Designing a minibinder against an IPExxxVDY family protein

The target was an IPExxxVDY family protein from Sphingobacteriaceae, possibly a single domain of it.

Target sequence: MKVDFTHEMIFSFEGANLCLLGNENDFRKFAESLVDLADVSQTCTVDLLSLDFIQNEGEEKNIFFSSKKGANKLGFFSGESELIFELDPKYWERLFKYFVLMSWYKRTYYLNINEGCLIDLNLEQDCNFICSSEF

Starting minibinder: SFSFDLEDDVSNIIKFFKSLRESGKLNDKFFFLTLQIAVLFLKVRGYDNDDILDVLEKIAKKFGPSQLDEIKKKAEKDLDKFLDEFLFVDQ

Computed backbone of the complex, before any changes:
């Protein structure tokens, strides 16, 4: 799976974009690796770049997906090269549903634009998830 | 968009349930969450309600026998209403 965090404008949307591009099998592995982020009983952090099927197209040394109750922070840096996505488990659950669907058939989702996943987050900065299992 | 193979689609769904169980992550929440996603997926693929209910029963017997009666009751009452609880599946 290719991962790319970019500020390039895509479809005239302002802000940052996290691109997740792969095949169905990549999204199956991705969903399985992220299940604990949707668990409300615990705080969980996953280093995406530690996953052997992830290829970072950017310059970040770490990309962390982190769960924290009440969190709504998409794509912030904890230094020069550590990119962090910190969300409440309920939002990870919404994202998990899309990743599971993309593991069963080829699909592209523009998550923030589709309002089905990230509506009402009150984000500190705009970030779109651009996810495709058509690669 | 024309012809899908139900057995192939169900095989992929079952592989995912099996993978979650083997990793110790198939708790009640993720069982029902993944089951809801599977039902919506099969509905979007155009399978009829009888086929979808048969798949639900098969999955519940294999992965969630303690949940079987609850699943049957919810799905048989109103499959369309059961599907309307999903927020992210198109069509």
């Amino acid at each position: 799976m290719k991962v790319d965090f970019t500020h390039e404008m895509i479809f005239s949307f302002e802000g940052a974009n996290l691109c997740l591009l792969g095949n169905e099998n990549d999204f199956r592995k991705f969903a399985e690796s992220l299940v604990d982020l949707a668990d409300v009983s615990q705080t969980c952090t996953v280093d995406l770049l530690s996953l052997d099927f992830i290829q970072n197209e950017g310059e970040e040394k770490n990309i962390f997906f982190s769960s924290k109750k009440g969190a709504n922070k998409l794509g912030f840096f904890s230094g020069e090269s550590e990119l962090i996505f910190e969300l409440d488990p309920k939002y990870w659950e919404r994202l998990f549903k899309y990743f599971v669907l993309m593991s069963w058939y080829k699909r592209t989702y523009y998550l923030n634009i589709n309002e089905g996943c990230l509506i009402d987050l009150n984000l500190e900065q705009d970030c779109n998830f651009i996810c495709s299992s058509e690669f | 968009s024309f012809s899908f193979d139900l057995e192939d689609d169900v095989s992929n769904i079952i592989k995912f349930f099996k993978s979650l169980r083997e990793s110790g992550k198939l708790n009640d929440k993720f069982f029902f969450l993944t089951l809801q996603i599977a039902v919506l997926f099969l509905k979007v693929r155009g399978y009829d309600n009888d086929d979808i209910l048969d798949v639900l029963e098969k999955i519940a017997k294999k992965f969630g026998p303690s949940q079987l009666d609850e699943i049957k009751k919810k799905a048989e009452k109103d499959l369309d209403k059961f599907l309307d609880e999903f927020l992210f599946v198109d069509q």

Nothing here was measured: every structure and every effect on binding was predicted.

We began with K29M in the binder's second helix, where Lys29 formed a salt bridge with target Glu93 and a hydrogen bond to the backbone of target Ala38. According to the structural model, the mutation sharply decreased binding. No reliable pose remained, probably because methionine can make neither polar interaction.

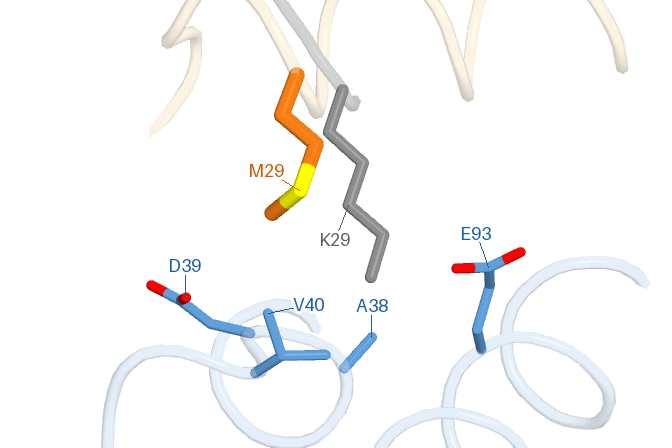
K29M beside target Ala38, Asp39, Val40 and Glu93, with the old side chain gray, the new one orange and target residues blue. Each close-up shows one of several predicted models, with close polar atoms joined by dashes; some don't hold up in repeat predictions, and the text doesn't count them.

The next candidate carried A38K. The binder's own Ala38, also in helix two, rested against target Trp104. Predicted binding strength seemed far lower than for the running best, still the starting design. The binder could not be placed with confidence, suggesting that a long, charged side chain fits poorly against that ring.

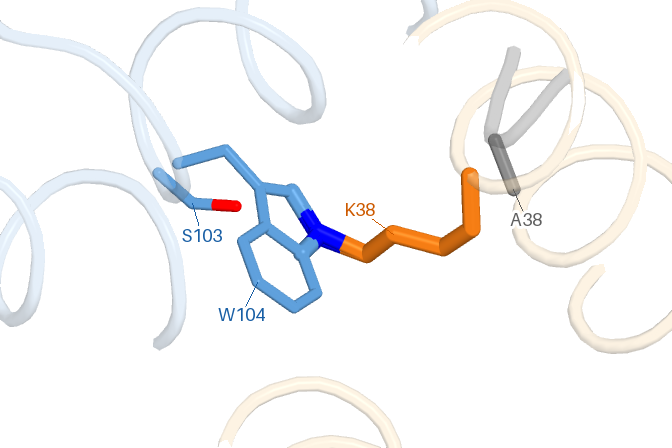
A38K near target Ser103 and Trp104.

Then came S19T, K25I and F41Y together. Ser19, in helix one, hydrogen-bonded to target Glu32. Lys25, in a loop, touched target Val35 and paired with Asp36, while Phe41, in helix two, met target Leu101, Trp104 and Tyr105. Modelled target engagement was greatly reduced, with no dependable pose. Losing the salt bridge may have mattered, but the mutations could not be separated.

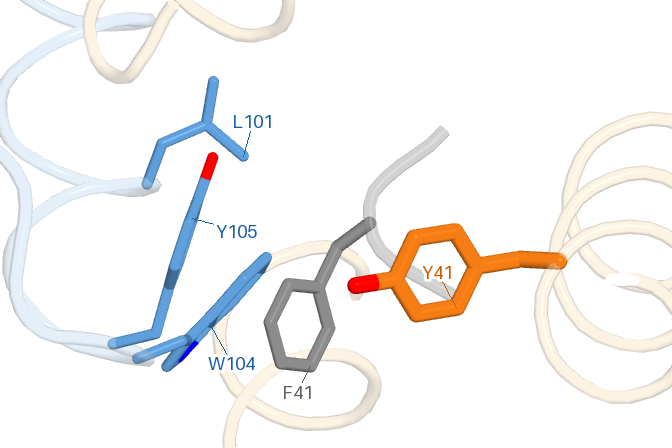
F41Y laid onto the earlier pose, with target Leu101, Trp104 and Tyr105.

Another candidate combined I13W, S19K and I37H. In helix one, Ile13 touched target Trp104 and Ser19 bonded to target Glu32. In helix two, Ile37 nestled among target Lys97, Val100, Leu101 and Trp104. The model predicted a large decrease in binding and offered no trustworthy arrangement. Extra bulk or polarity on this greasy surface could explain it.

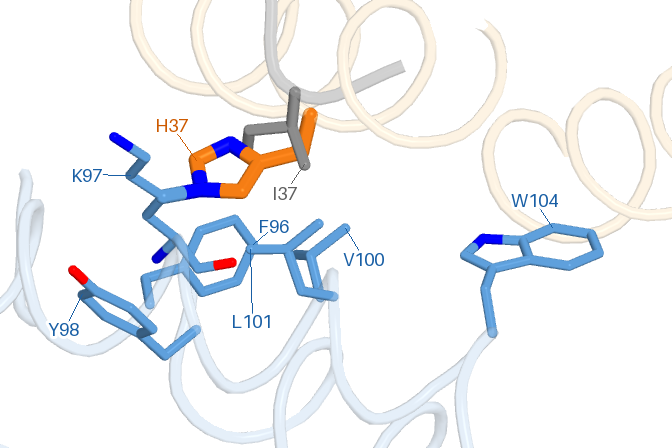
I37H among target Phe96, Lys97, Tyr98, Val100, Leu101 and Trp104.

We turned to F16W, L87I and F88W. Phe16, in helix one, reached target Arg28, Ala31, Glu32, Phe96, Val100 and Trp104. Leu87, in helix five, and Phe88, just beyond it, had no steady target contact. Binding was expected to be far weaker than for the running best. Trp16 retained only target Val100, Ile87 made a backbone hydrogen bond to target Lys97, and Trp88 grazed target Tyr98. Perhaps tryptophan was too big for the site, though it was never tried alone.

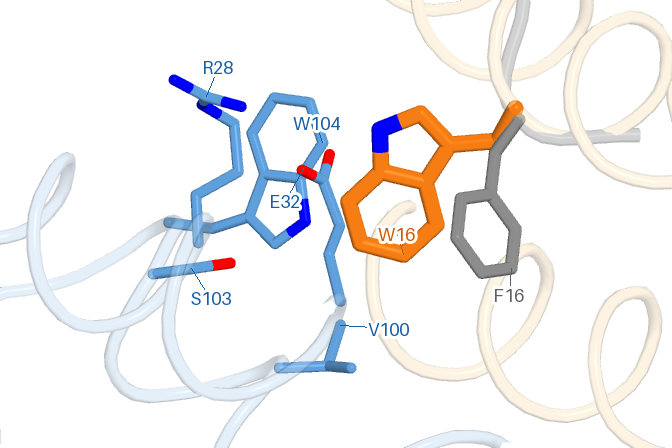
F16W with the old binder laid onto the new pose, near target Arg28, Glu32, Val100, Ser103 and Trp104.

S19A changed only the serine that hydrogen-bonded to target Glu32. Computed engagement was comparable to the running best, so we kept the starting design. Ala19 still leaned on Glu32. Binder Leu20 and Lys25 gained packing against target Val35 and Asp36 respectively, while binder Phe16 lost target Arg28. The hydrogen bond appeared dispensable.

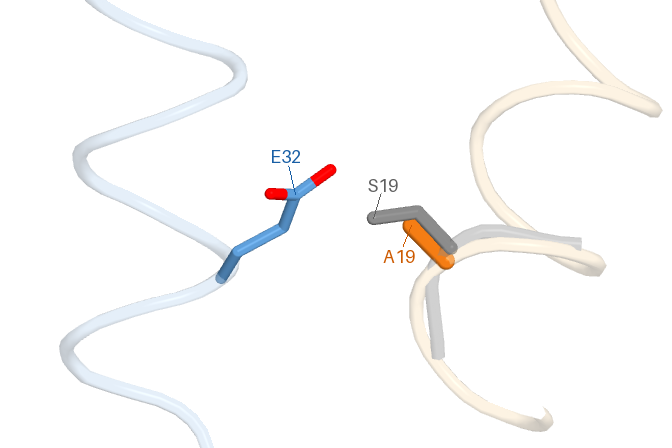
S19A beside target Glu32.

F41A removed the ring that lay against target Leu101, Trp104 and Tyr105. According to the model, this decreased binding. Ala41 kept Trp104 and Tyr105, adding a backbone hydrogen bond to the latter, but lost Leu101. Binder Asp9 and Arg45 also met Tyr105, apparently without making up for the ring's hydrophobic surface.

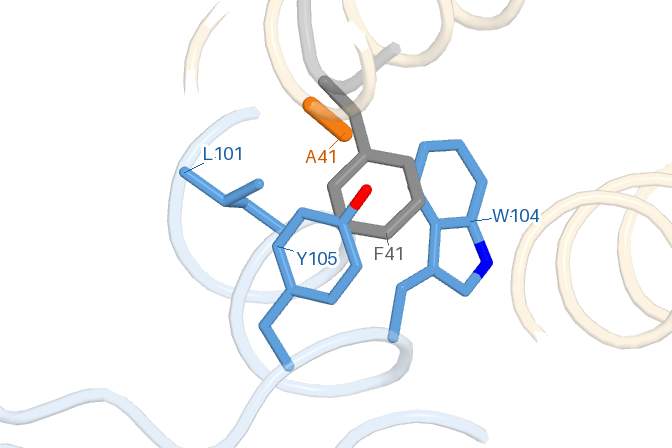
F41A with target Leu101, Trp104 and Tyr105.

Next were I13L, F16R and L33H. Ile13 bordered target Trp104, Phe16 spanned the site from target Arg28 to Trp104, and Leu33, in helix two, lay against target Glu93, Phe96 and Lys97. Predicted binding strength seemed far below the running best, and the pose became uncertain. Polar groups at two hydrophobic positions were a plausible cause.

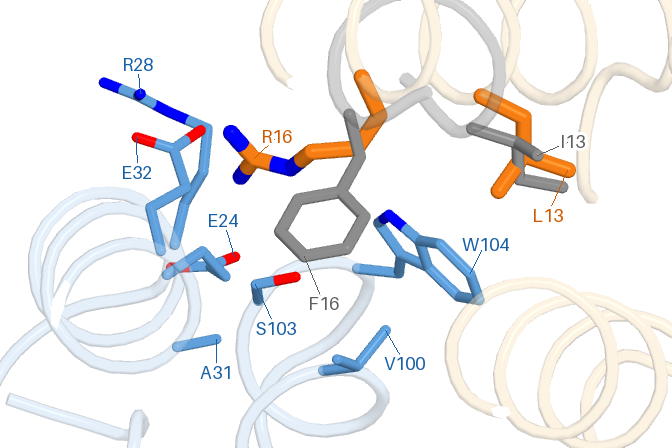
F16R and I13L laid onto the earlier pose, near target Glu24, Arg28, Ala31, Glu32, Val100, Ser103 and Trp104.

L40Y altered a helix-two leucine that made no steady contact with the target. Modelled engagement improved, and this candidate became the running best. Tyr40 reached target Leu101, so the longer aromatic side chain probably extended the hydrophobic interface.

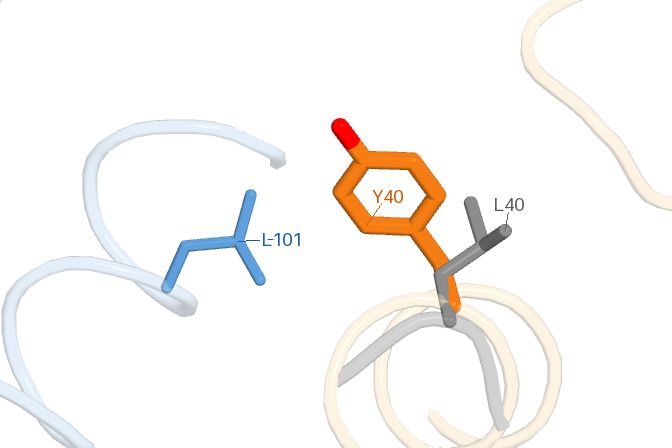
L40Y beside target Leu101.

On that background, L33A shortened the leucine lying against target Glu93, Phe96 and Lys97. The structural model indicated decreased binding. Ala33 lost Phe96 and only brushed the others, and a contact between binder Phe88 and target Lys97 disappeared. Alanine was presumably too short to fill the space.

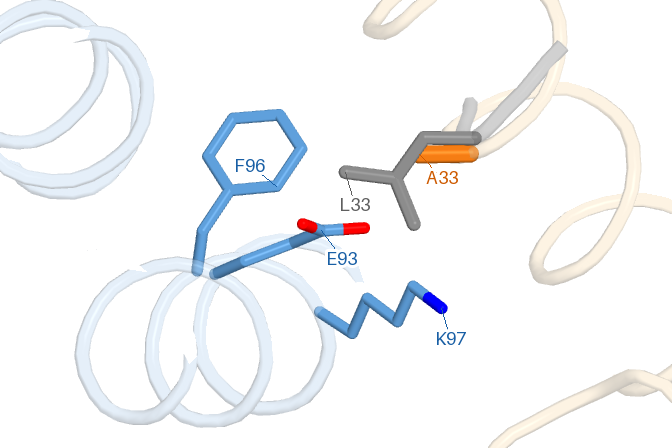
L33A with target Glu93, Phe96 and Lys97.

S19G, F30S and V89F came as a set. Ser19 touched and hydrogen-bonded to target Glu32, Phe30 in helix two contacted target Val35 and Ala38, and Val89 in the tail had no steady partner. Predicted binding seemed stronger than for the running best, and we carried all three forward. Gly19 only skimmed target Arg28 and Glu32, Ser30 skimmed target Val35, and Phe89 still lacked a steady contact. Binder Leu20 now met target Glu32 and Val35, and binder Lys29 traded target Ala38 and Glu93 for a salt bridge with Asp39. Smaller side chains may have let the binder settle differently, but no single mutation could be credited.

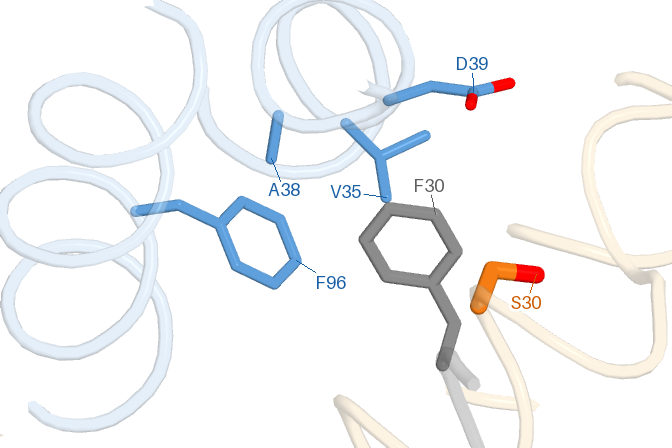
F30S near target Val35, Ala38, Asp39 and Phe96.

We then saw Q36A, I37T and L83I. Gln36, in helix two, grazed target Lys97, Ile37 contacted target Phe96, Lys97, Val100, Leu101 and Trp104, and Leu83, in helix five, had no steady partner. Computed engagement was reduced. Ala36 and Ile83 made no lasting contact, Thr37 lost Phe96 and Lys97, and binder Lys29 returned from target Asp39 to Glu93. A hydroxyl in hydrophobic surroundings was one possible reason.

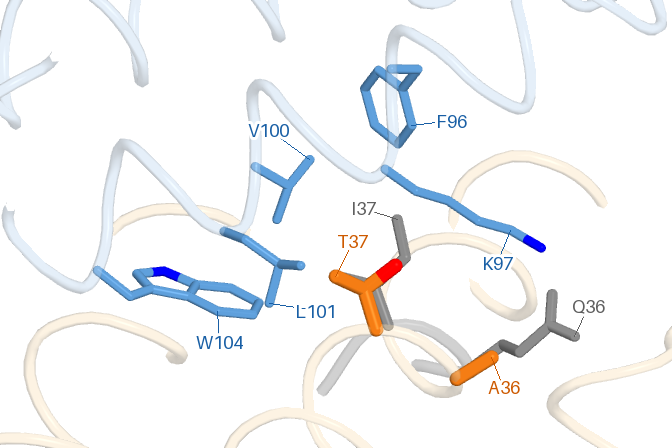
I37T and Q36A with target Phe96, Lys97, Val100, Leu101 and Trp104.

I37V trimmed that same isoleucine, amid the same target residues, by one carbon. According to the model, binding was essentially unaffected, and the running best stood. Val37 lost only Phe96, binder Gln36 hydrogen-bonded to target Lys97, and binder Lys29 again switched to target Glu93. Valine resembles threonine in shape, which hinted that staying nonpolar mattered here.

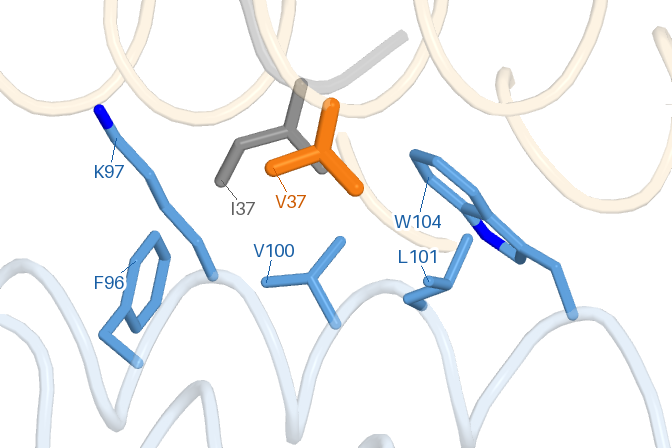
I37V with target Phe96, Lys97, Val100, Leu101 and Trp104.

L20Q, K29N and I37F followed. Leu20, in helix one, covered target Glu32 and Val35, Lys29 paired with target Asp39, and Ile37 sat in the patch around target Val100. Predicted binding strength seemed far lower, with no credible pose. Added polarity, lost charge or crowding could each have contributed.

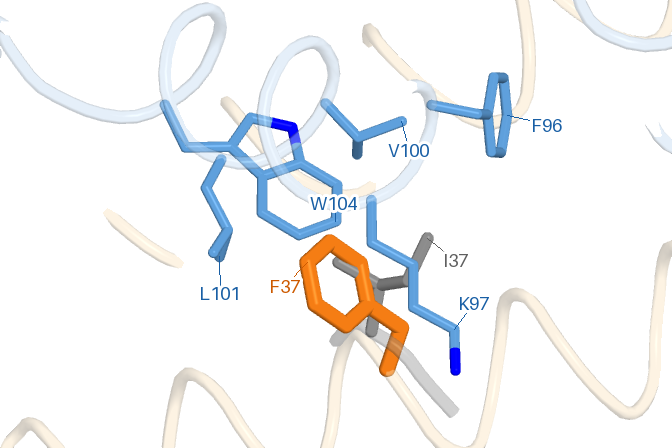
I37F laid onto the earlier pose, among target Phe96, Lys97, Val100, Leu101 and Trp104.

F41L put an aliphatic side chain in place of the ring touching target Leu101, Trp104 and Tyr105. Modelled engagement was reduced. Yet Leu41 kept those partners, binder Asn12 gained a hydrogen bond to the backbone of target Trp104, and binder Lys25 reached target Glu32. The contacts alone did not explain the drop, though with F41A it suggested a preference for a broad, flat ring.

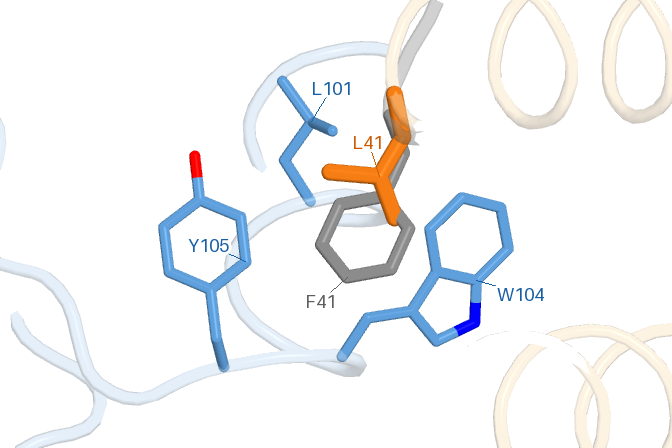
F41L with target Leu101, Trp104 and Tyr105.

N12S changed a helix-one asparagine that touched target Trp104 and made a backbone hydrogen bond with it. The model left binding about unchanged, and we kept Asn12. Ser12 preserved both interactions, so the amide side chain was probably not essential.

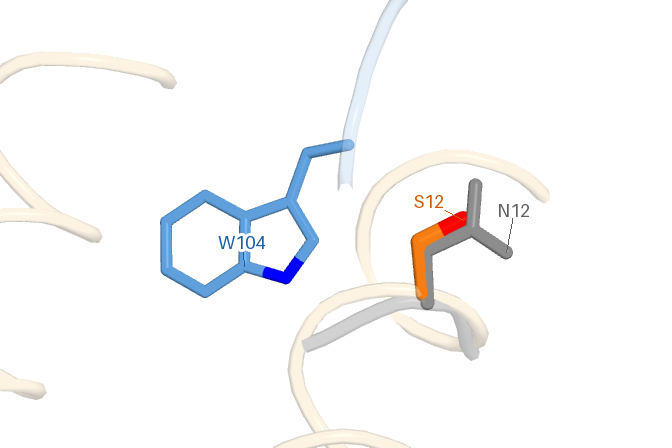
N12S beside target Trp104.

The best design overall carried S19G, F30S, L40Y and V89F. It was predicted to bind far better than the starting design, with a confidently modelled interface.

Final sequence: SFSFDLEDDVSNIIKFFKGLRESGKLNDKSFFLTLQIAVYFLKVRGYDNDDILDVLEKIAKKFGPSQLDEIKKKAEKDLDKFLDEFLFFDQ

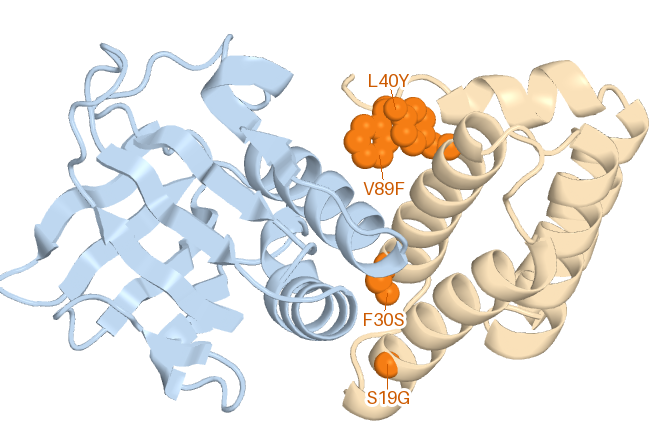
The final complex, with the target pale blue, the binder pale orange and side chains that differ from the start as orange spheres.

So what did this target want? The predictions favored hydrophobic cover over its Phe96, Val100, Leu101, Trp104 and Tyr105. On the binder, that meant leucine at 33, isoleucine or valine at 37, a small alanine at 38, tyrosine at 40 and phenylalanine at 41. Ile13, Phe16 and Leu20 completed that face, though they were changed only in combinations.

At the edge, the predictions favored binder Lys29 within reach of target Asp39 or Glu93, and the best design also kept Lys25 paired with target Asp36. Binder positions 12 and 19 tolerated smaller residues, and serine at 30 worked alongside Gly19 and Phe89. The models argued against neutralizing Lys29, placing a long, charged residue at 38, or shrinking 33 or 41. Less directly, they also discouraged polar or bulkier replacements at 16 and 37.